A tyrosine on a helix is the landmark of this site on an SMI1/KNR4 family protein from Gammaproteobacteria. Three strands of the starting design, a 67-residue minibinder, touch it. All structures here are computed, and each substitution's effect is inferred from a predicted interface, not measured.

Target sequence: MMYRELFEYPDNPASEEEIDHIKRWCGSFLPQDYLRFLRECNGAETPKGSASPDDSVVLWGAMESCELTEAYCYMDYIPRTLAIGSDGGGESIIFDRSQGETPDNWPIYRVPMGDLCLESMVLLAASFKEWREAGFPLKFENA

Starting binder: MSFEEQAKERAKEALEELGIEADTQKMEYFEVNNVRTYYAVLKNEDVVVMVIKKGDEITGDVRRPPQ

The predicted pose of the binder on its target:
């Protein structure tokens, strides 16, 4: 299965300039699975075919992620945010770049756009790769 | 009606629900489009609103400055 086929409405691949921009913006390498996402579809909707329509997420392109993280002032409240998407209903999907030994281990959180703070973050996965392999859940299931 | 006009109107409604007076003529406006979704960030003085439009649905979430 091609990586793009995991997504709906994939946009064109990010240019190398766009990739260089987000790397410079973050001040680091990117998670490898997230970099692959950007290089194959610079923005898309999740999930494809298996996820319920009620659980869709819009994942932003490289430039949009940087621009929206700055414009909506995420880092004023969660200092090492890279916001990468939204559910279209008031929740944002973010990396917390302050966690993990390397960017590959930046965890994925959901956070309310109307209540950006450390206490409101809900863990979705320990990495983008794990989040994608789990089908992009918006809820972390507990036993 | 343009997305800018819709976003400013939705931001005004969201601010007024919280008791914040808003003048759409004085809002700063920043727009990003990605996939099939439109995003705007509007600044009313030091209060920021994120407006998201997907299809016919349009939402507005208000961020007050910290302290």
């Amino acid at each position: 299965m091609m990586y793009r086929e995991l997504f709906e409405y994939p946009d064109n691949p990010a240019s190398e300039e766009e990739i260089d921009h987000i790397k410079r913006w973050c001040g680091s390498f990117l998670p490898q699975d997230y970099l692959r996402f950007l290089r194959e579809c610079n923005g898309a909707e999740t999930p494809k075919g298996s996820a319920s329509p009620d659980d869709s997420v819009v994942l932003w392109g490289a430039m949009e992620s940087c621009e929206l993280t700055e414009a909506y002032c995420y880092m004023d409240y969660i200092p090492r945010t890279l916001a990468i998407g939204s559910d279209g209903g008031g929740e944002s999907i973010i990396f917390d770049r302050s966690q993990g030994e390397t960017p590959d281990n930046w965890p994925i959180y959901r956070v309310p756009m109307g209540d950006l703070c450390l206490e409101s973050m809900v863990l979705l996965a320990a990495s983008f790769k794990e989040w994608r392999e789990a089908g992009f859940p918006l809820k972390f299931e507990n036993a | 009606m343009s997305f800018e006009e819709q976003a400013k109107e939705r931001a005004k409604e969201a601010l007024e629900e919280l008791g914040i007076e808003a003048d759409t003529q004085k809002m700063e406006y920043f727009e990003v489009n990605n996939v099939r979704t439109y995003y705007a960030v509007l600044k009313n003085e030091d209060v920021v609103v994120m407006v998201i439009k997907k299809g016919d649905e349009i939402t507005g979430d208000v961020r007050r400055p910290p302290q």

Substitutions are always in the binder, and each variant is built on the best design so far.

## Variant 1

Q: Are V35N and V48F a gain-of-affinity pair?

A: No, predicted affinity is unchanged. In its loop, N35 gives up valine's packing against target G43, A44 and E45 and only grazes D11. On strand 3, F48 keeps target Y72 and adds C73. Loss and gain may cancel, and neither substitution is kept.

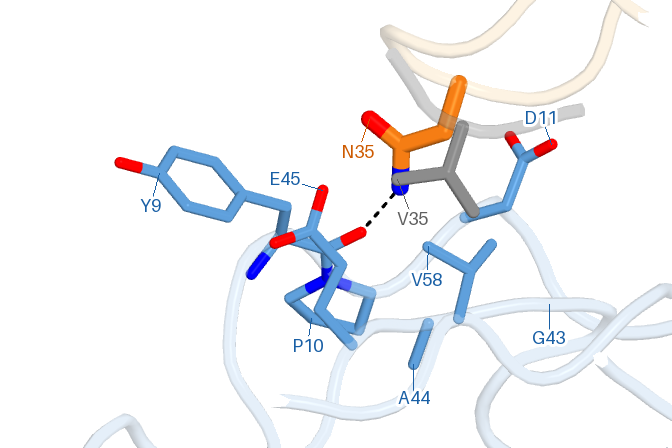
V35N near target G43, A44 and E45, with the old side chain gray, the new one orange and target residues blue. Dashes in these pictures mark polar contacts in a single prediction; the text counts only contacts that most of the models share.

## Variant 2

Q: Does Y39V with K54H improve binding, or is it a liability?

A: Neither; it is predicted to be neutral. On strand 2, V39 still touches target L68 but loses tyrosine's hydrogen bond and packing with W60. On strand 3, H54 gains a hydrogen bond to target E45, perhaps compensating. The starting design stays.

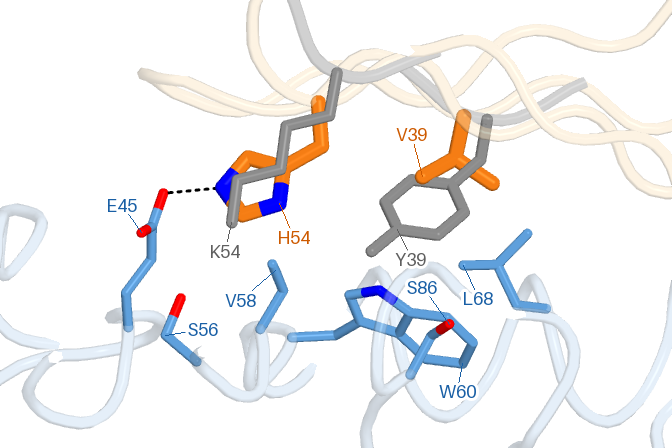
Y39V and K54H beside target E45, W60 and L68.

## Variant 3

Q: If built, would the R63Q variant bind better than the best design so far?

A: Most likely, yes, according to the prediction. On strand 4, glutamine keeps arginine's packing against target Y72, Y77 and L116 but loses the hydrogen bond to Y77. These contacts do not explain the gain, though a neutral residue may suit this largely nonpolar patch. R63Q is carried forward.

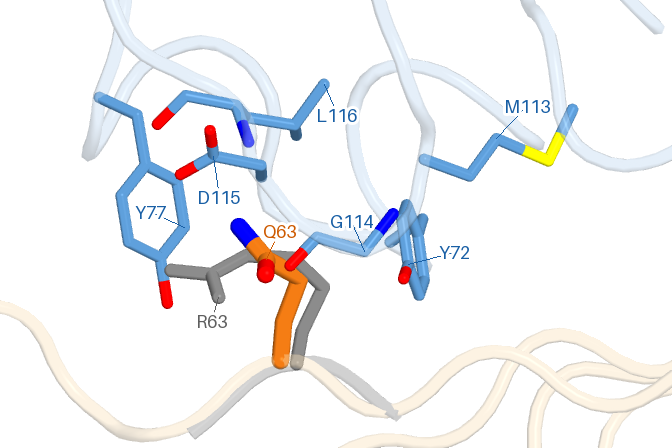
R63Q among target Y72, Y77 and L116.

## Variant 4

Q: Do N33E and P66L strengthen or weaken the complex?

A: They greatly strengthen the modelled complex, and both are kept. Contacts give little clue why: position 33 on strand 1 only brushes target E64 before and after, while loop residue L66 rests on target D76 and Y77 just as proline does. This variant cannot separate their contributions.

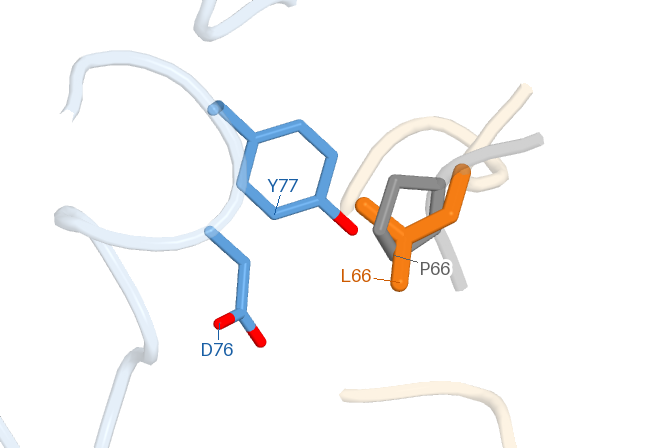
P66L beside target D76 and Y77.

## Variant 5

Q: Is the variant with N34Y and I52M worse at binding than the best design so far?

A: Yes, it is predicted to be far worse, and is dropped. On strand 1, Y34 trades hydrogen bonds with target D11 and the G61 backbone for bonds to the N42 and G43 backbones. Binder V35 loses target G43 and A44, suggesting that the ring crowds it. Yet M52 on strand 3, which keeps target M113 and adds G88, could also be responsible.

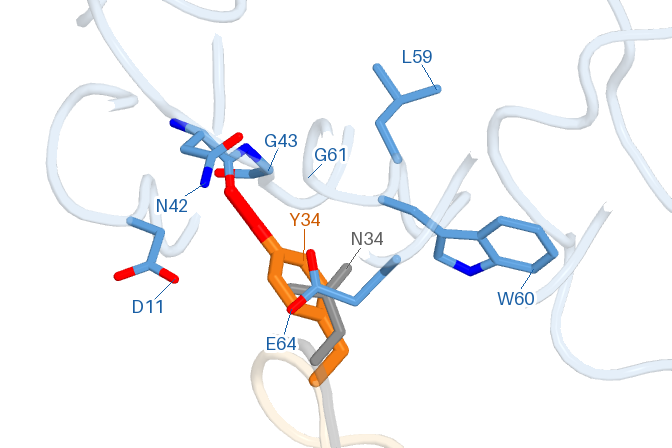
N34Y near target N42, G43, W60 and G61.

## Variant 6

Q: Is Q63S a gain-of-affinity substitution?

A: No, computed affinity is about the same. Serine still touches target Y72 but loses Y77, L116 and the hydrogen bond to Y72's backbone. Glutamine's earlier advantage may therefore come mostly from removing arginine. Q63 stays.

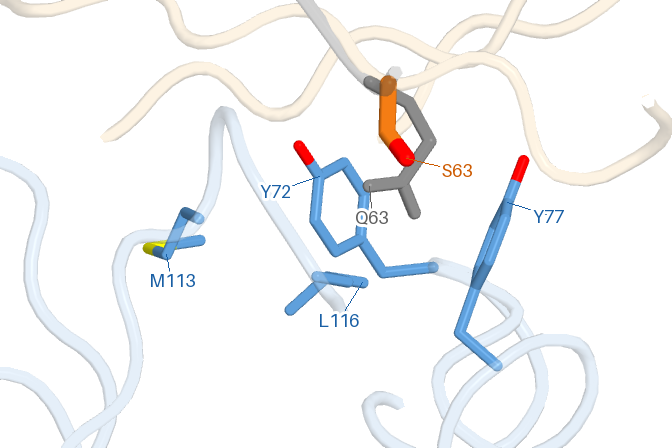
Q63S near target Y72, Y77 and L116.

## Variant 7

Q: Does V35M with Q63W improve binding, or is it a liability?

A: It is a large predicted liability, and is discarded. M35 exchanges target E45 and V58 for D11. W63 spreads onto target C73, D76 and G114 but loses the hydrogen bond to Y72's backbone, while binder V41 slips off that tyrosine. Bulk at either position may disturb the fit.

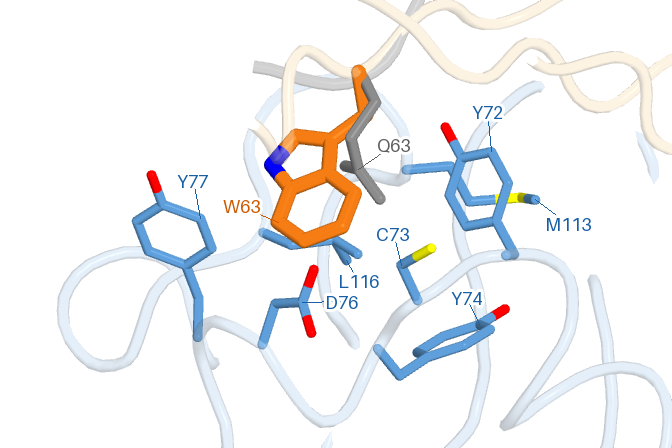
Q63W among target Y72, C73, D76 and Y77.

## Variant 8

Q: Would a binder carrying N34V and V35P beat the best design so far?

A: Probably not; they are expected to be even, so the pair is not kept. V34 loses asparagine's hydrogen bonds to target D11 and G61, and P35 withdraws from target G43, A44, E45 and V58. Those contacts appear dispensable, unless new ones, such as binder Y39 against target S86, compensate.

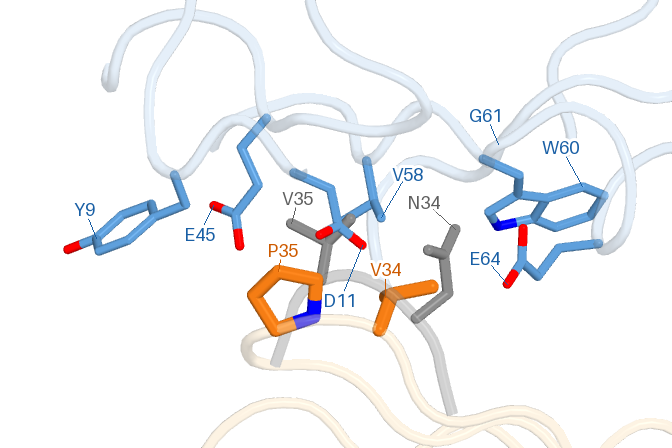
N34V and V35P near target D11, E45, V58 and G61.

## Variant 9

Q: Does E33A strengthen or weaken the complex?

A: It weakens the predicted complex, so E33 stays. Both side chains merely skim target E64, leaving the loss unexplained by contacts. Still, this single substitution shows that glutamate is favored over alanine here, and suggests that N33E contributes to variant 4's gain.

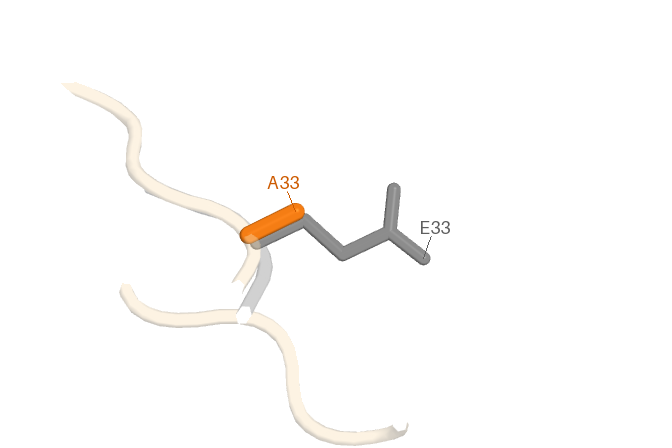
E33A, with no target residue close enough to be drawn.

## Variant 10

Q: Does the variant with R64F and P65M bind worse than the best design so far?

A: Yes, predicted binding is worse. In the binder's last loop, R64 forms a salt bridge with target D115, makes a backbone hydrogen bond to Y77 and lies against L116 and C117. F64 loses all of these, a plausible cause, while position 65 hardly reaches the target either way. Neither substitution is kept.

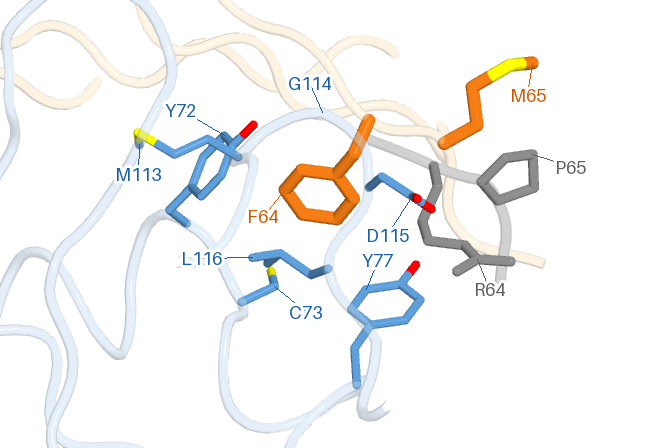
R64F and P65M near target Y77, D115 and L116.

## Variant 11

Q: Do M1P and L66P bring a gain in affinity?

A: No, modelled affinity is unchanged, and the pair is set aside. Position 1 has no lasting target contact, and restored P66 meets target D76 and Y77 as leucine does. Leucine thus seems unnecessary, again pointing toward N33E in variant 4.

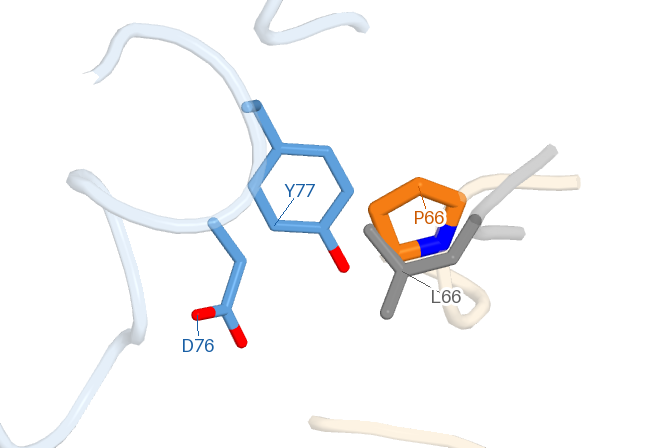
L66P beside target D76 and Y77.

## Variant 12

Q: Does N34V with L66P improve binding, or is it a liability?

A: It improves predicted binding, and both are carried forward. V34 replaces asparagine's hydrogen bonds with packing against target V58 and W60, natural partners for a nonpolar side chain. P66 keeps target D76 and Y77. Neither substitution is isolated, but V34 sits more snugly than in variant 8, where the neighboring proline may hold it away.

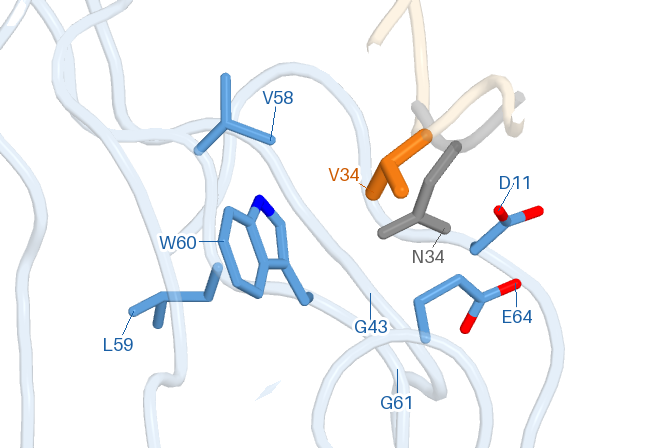
N34V beside target V58, W60 and E64.

## Variant 13

Q: Would a variant with V35F and R36K outdo the best design so far?

A: Probably not; it is expected to fall short, and is dropped. F35 keeps target Y9 and A44 and adds P10, D11 and G43. Its loop neighbor K36 loses arginine's salt bridge to target E45 and hydrogen bond to Y9. Charge alone may not replace arginine's branched tip, though phenylalanine's bulk could also cost.

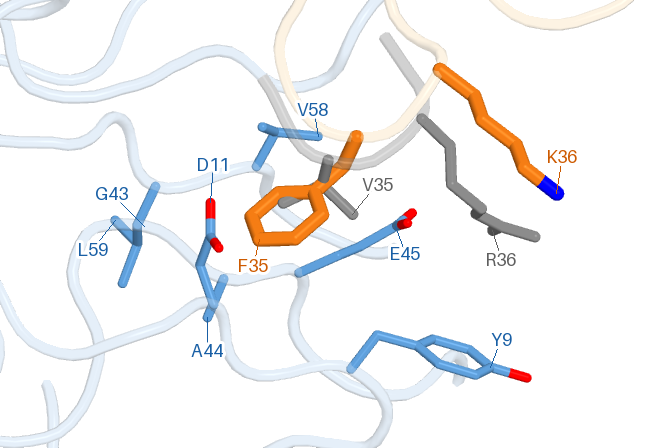
V35F and R36K near target Y9, A44 and E45.

## Variant 14

Q: Does I52A strengthen or weaken the complex?

A: It does neither in the prediction. Alanine loses isoleucine's contacts with target G88 and M113, while binder M50 gains target L68 and binder V35 gains target G43 and E45. The larger side chain appears nonessential, but without an improvement I52 stays.

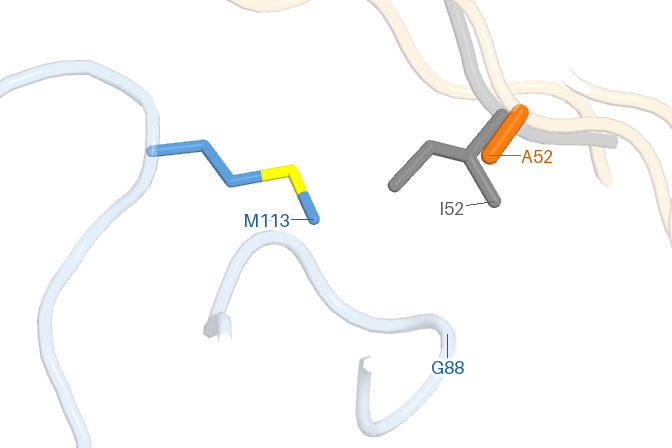
I52A near target G88 and M113.

## Variant 15

Q: Is the variant with F30H and V49I a worse binder than the best design so far?

A: No, they are predicted to be comparable. On strand 1, H30 retains target A71 but loses E67 and L68, suggesting that phenylalanine's wider coverage adds little. Position 49 on strand 3 only grazes target Y72 either way. Neither substitution is adopted.

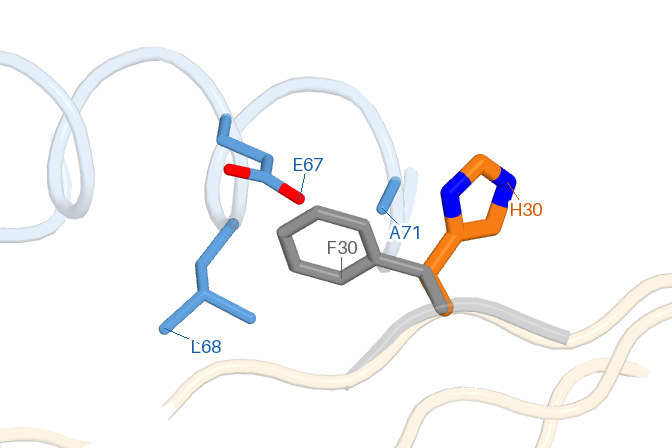
F30H beside target E67, L68 and A71.

## Variant 16

Q: Are V32M and Y39M a gain-of-affinity pair?

A: No, they reduce predicted affinity and are not kept. On strand 1, M32 keeps target E64 and L68 and adds E67. M39 still lies against target W60 and L68 but lacks tyrosine's hydrogen bonds to W60 and S86. That loss may matter, although variant 2 tolerates losing tyrosine alongside K54H, and M32 could be responsible.

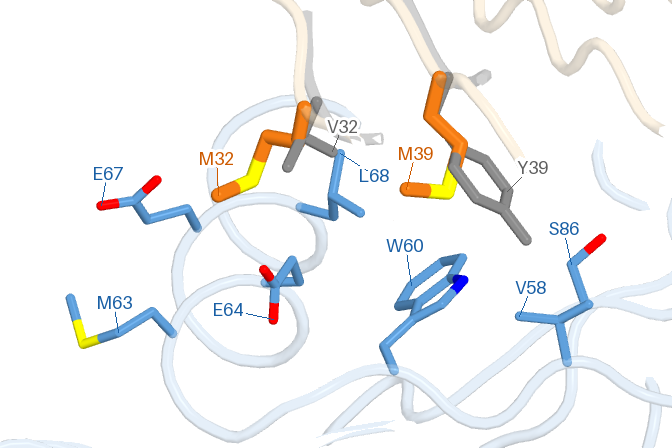
V32M and Y39M near target W60, E67, L68 and S86.

## What the target favors

The best design overall is variant 12. It differs from the start by N33E, N34V and R63Q, and is predicted to bind far better, with a confidently modelled interface.

Final binder: MSFEEQAKERAKEALEELGIEADTQKMEYFEVEVVRTYYAVLKNEDVVVMVIKKGDEITGDVQRPPQ

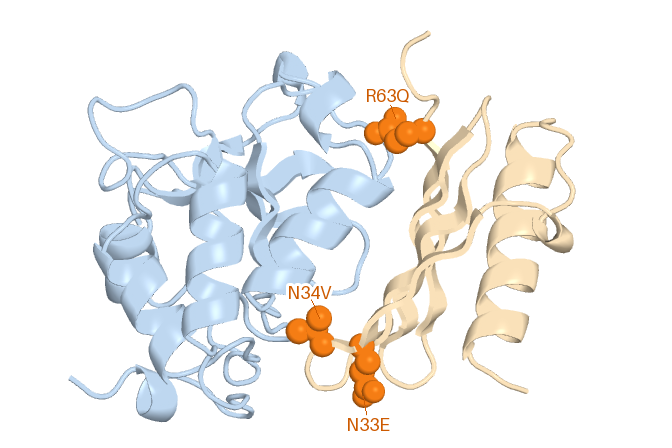
The final complex, with the target pale blue, the binder pale orange and side chains that differ from the start as orange spheres.

In the modelled interface, binder F30, V32, V41, V48 and M50 form a nonpolar face over target L68, A71 and Y72, while binder Y39 hydrogen-bonds to target W60 and S86. The clearest predicted preferences, from single substitutions, are for a modest, neutral polar residue at binder position 63 and, for unclear reasons, glutamate over alanine at 33.

Less certainly, because the evidence comes from pairs, the predictions favor compact valines at binder positions 32, 34 and 35, tyrosine at 39, and arginines at 36 and 64, near target E45 and D115 respectively. Binder positions 30, 52 and 66 tolerate the alternatives tried. The predictions chiefly discourage added bulk: every variant with an aromatic ring at binder position 34, 35 or 63 fares worse, even though the ring touches more of the target.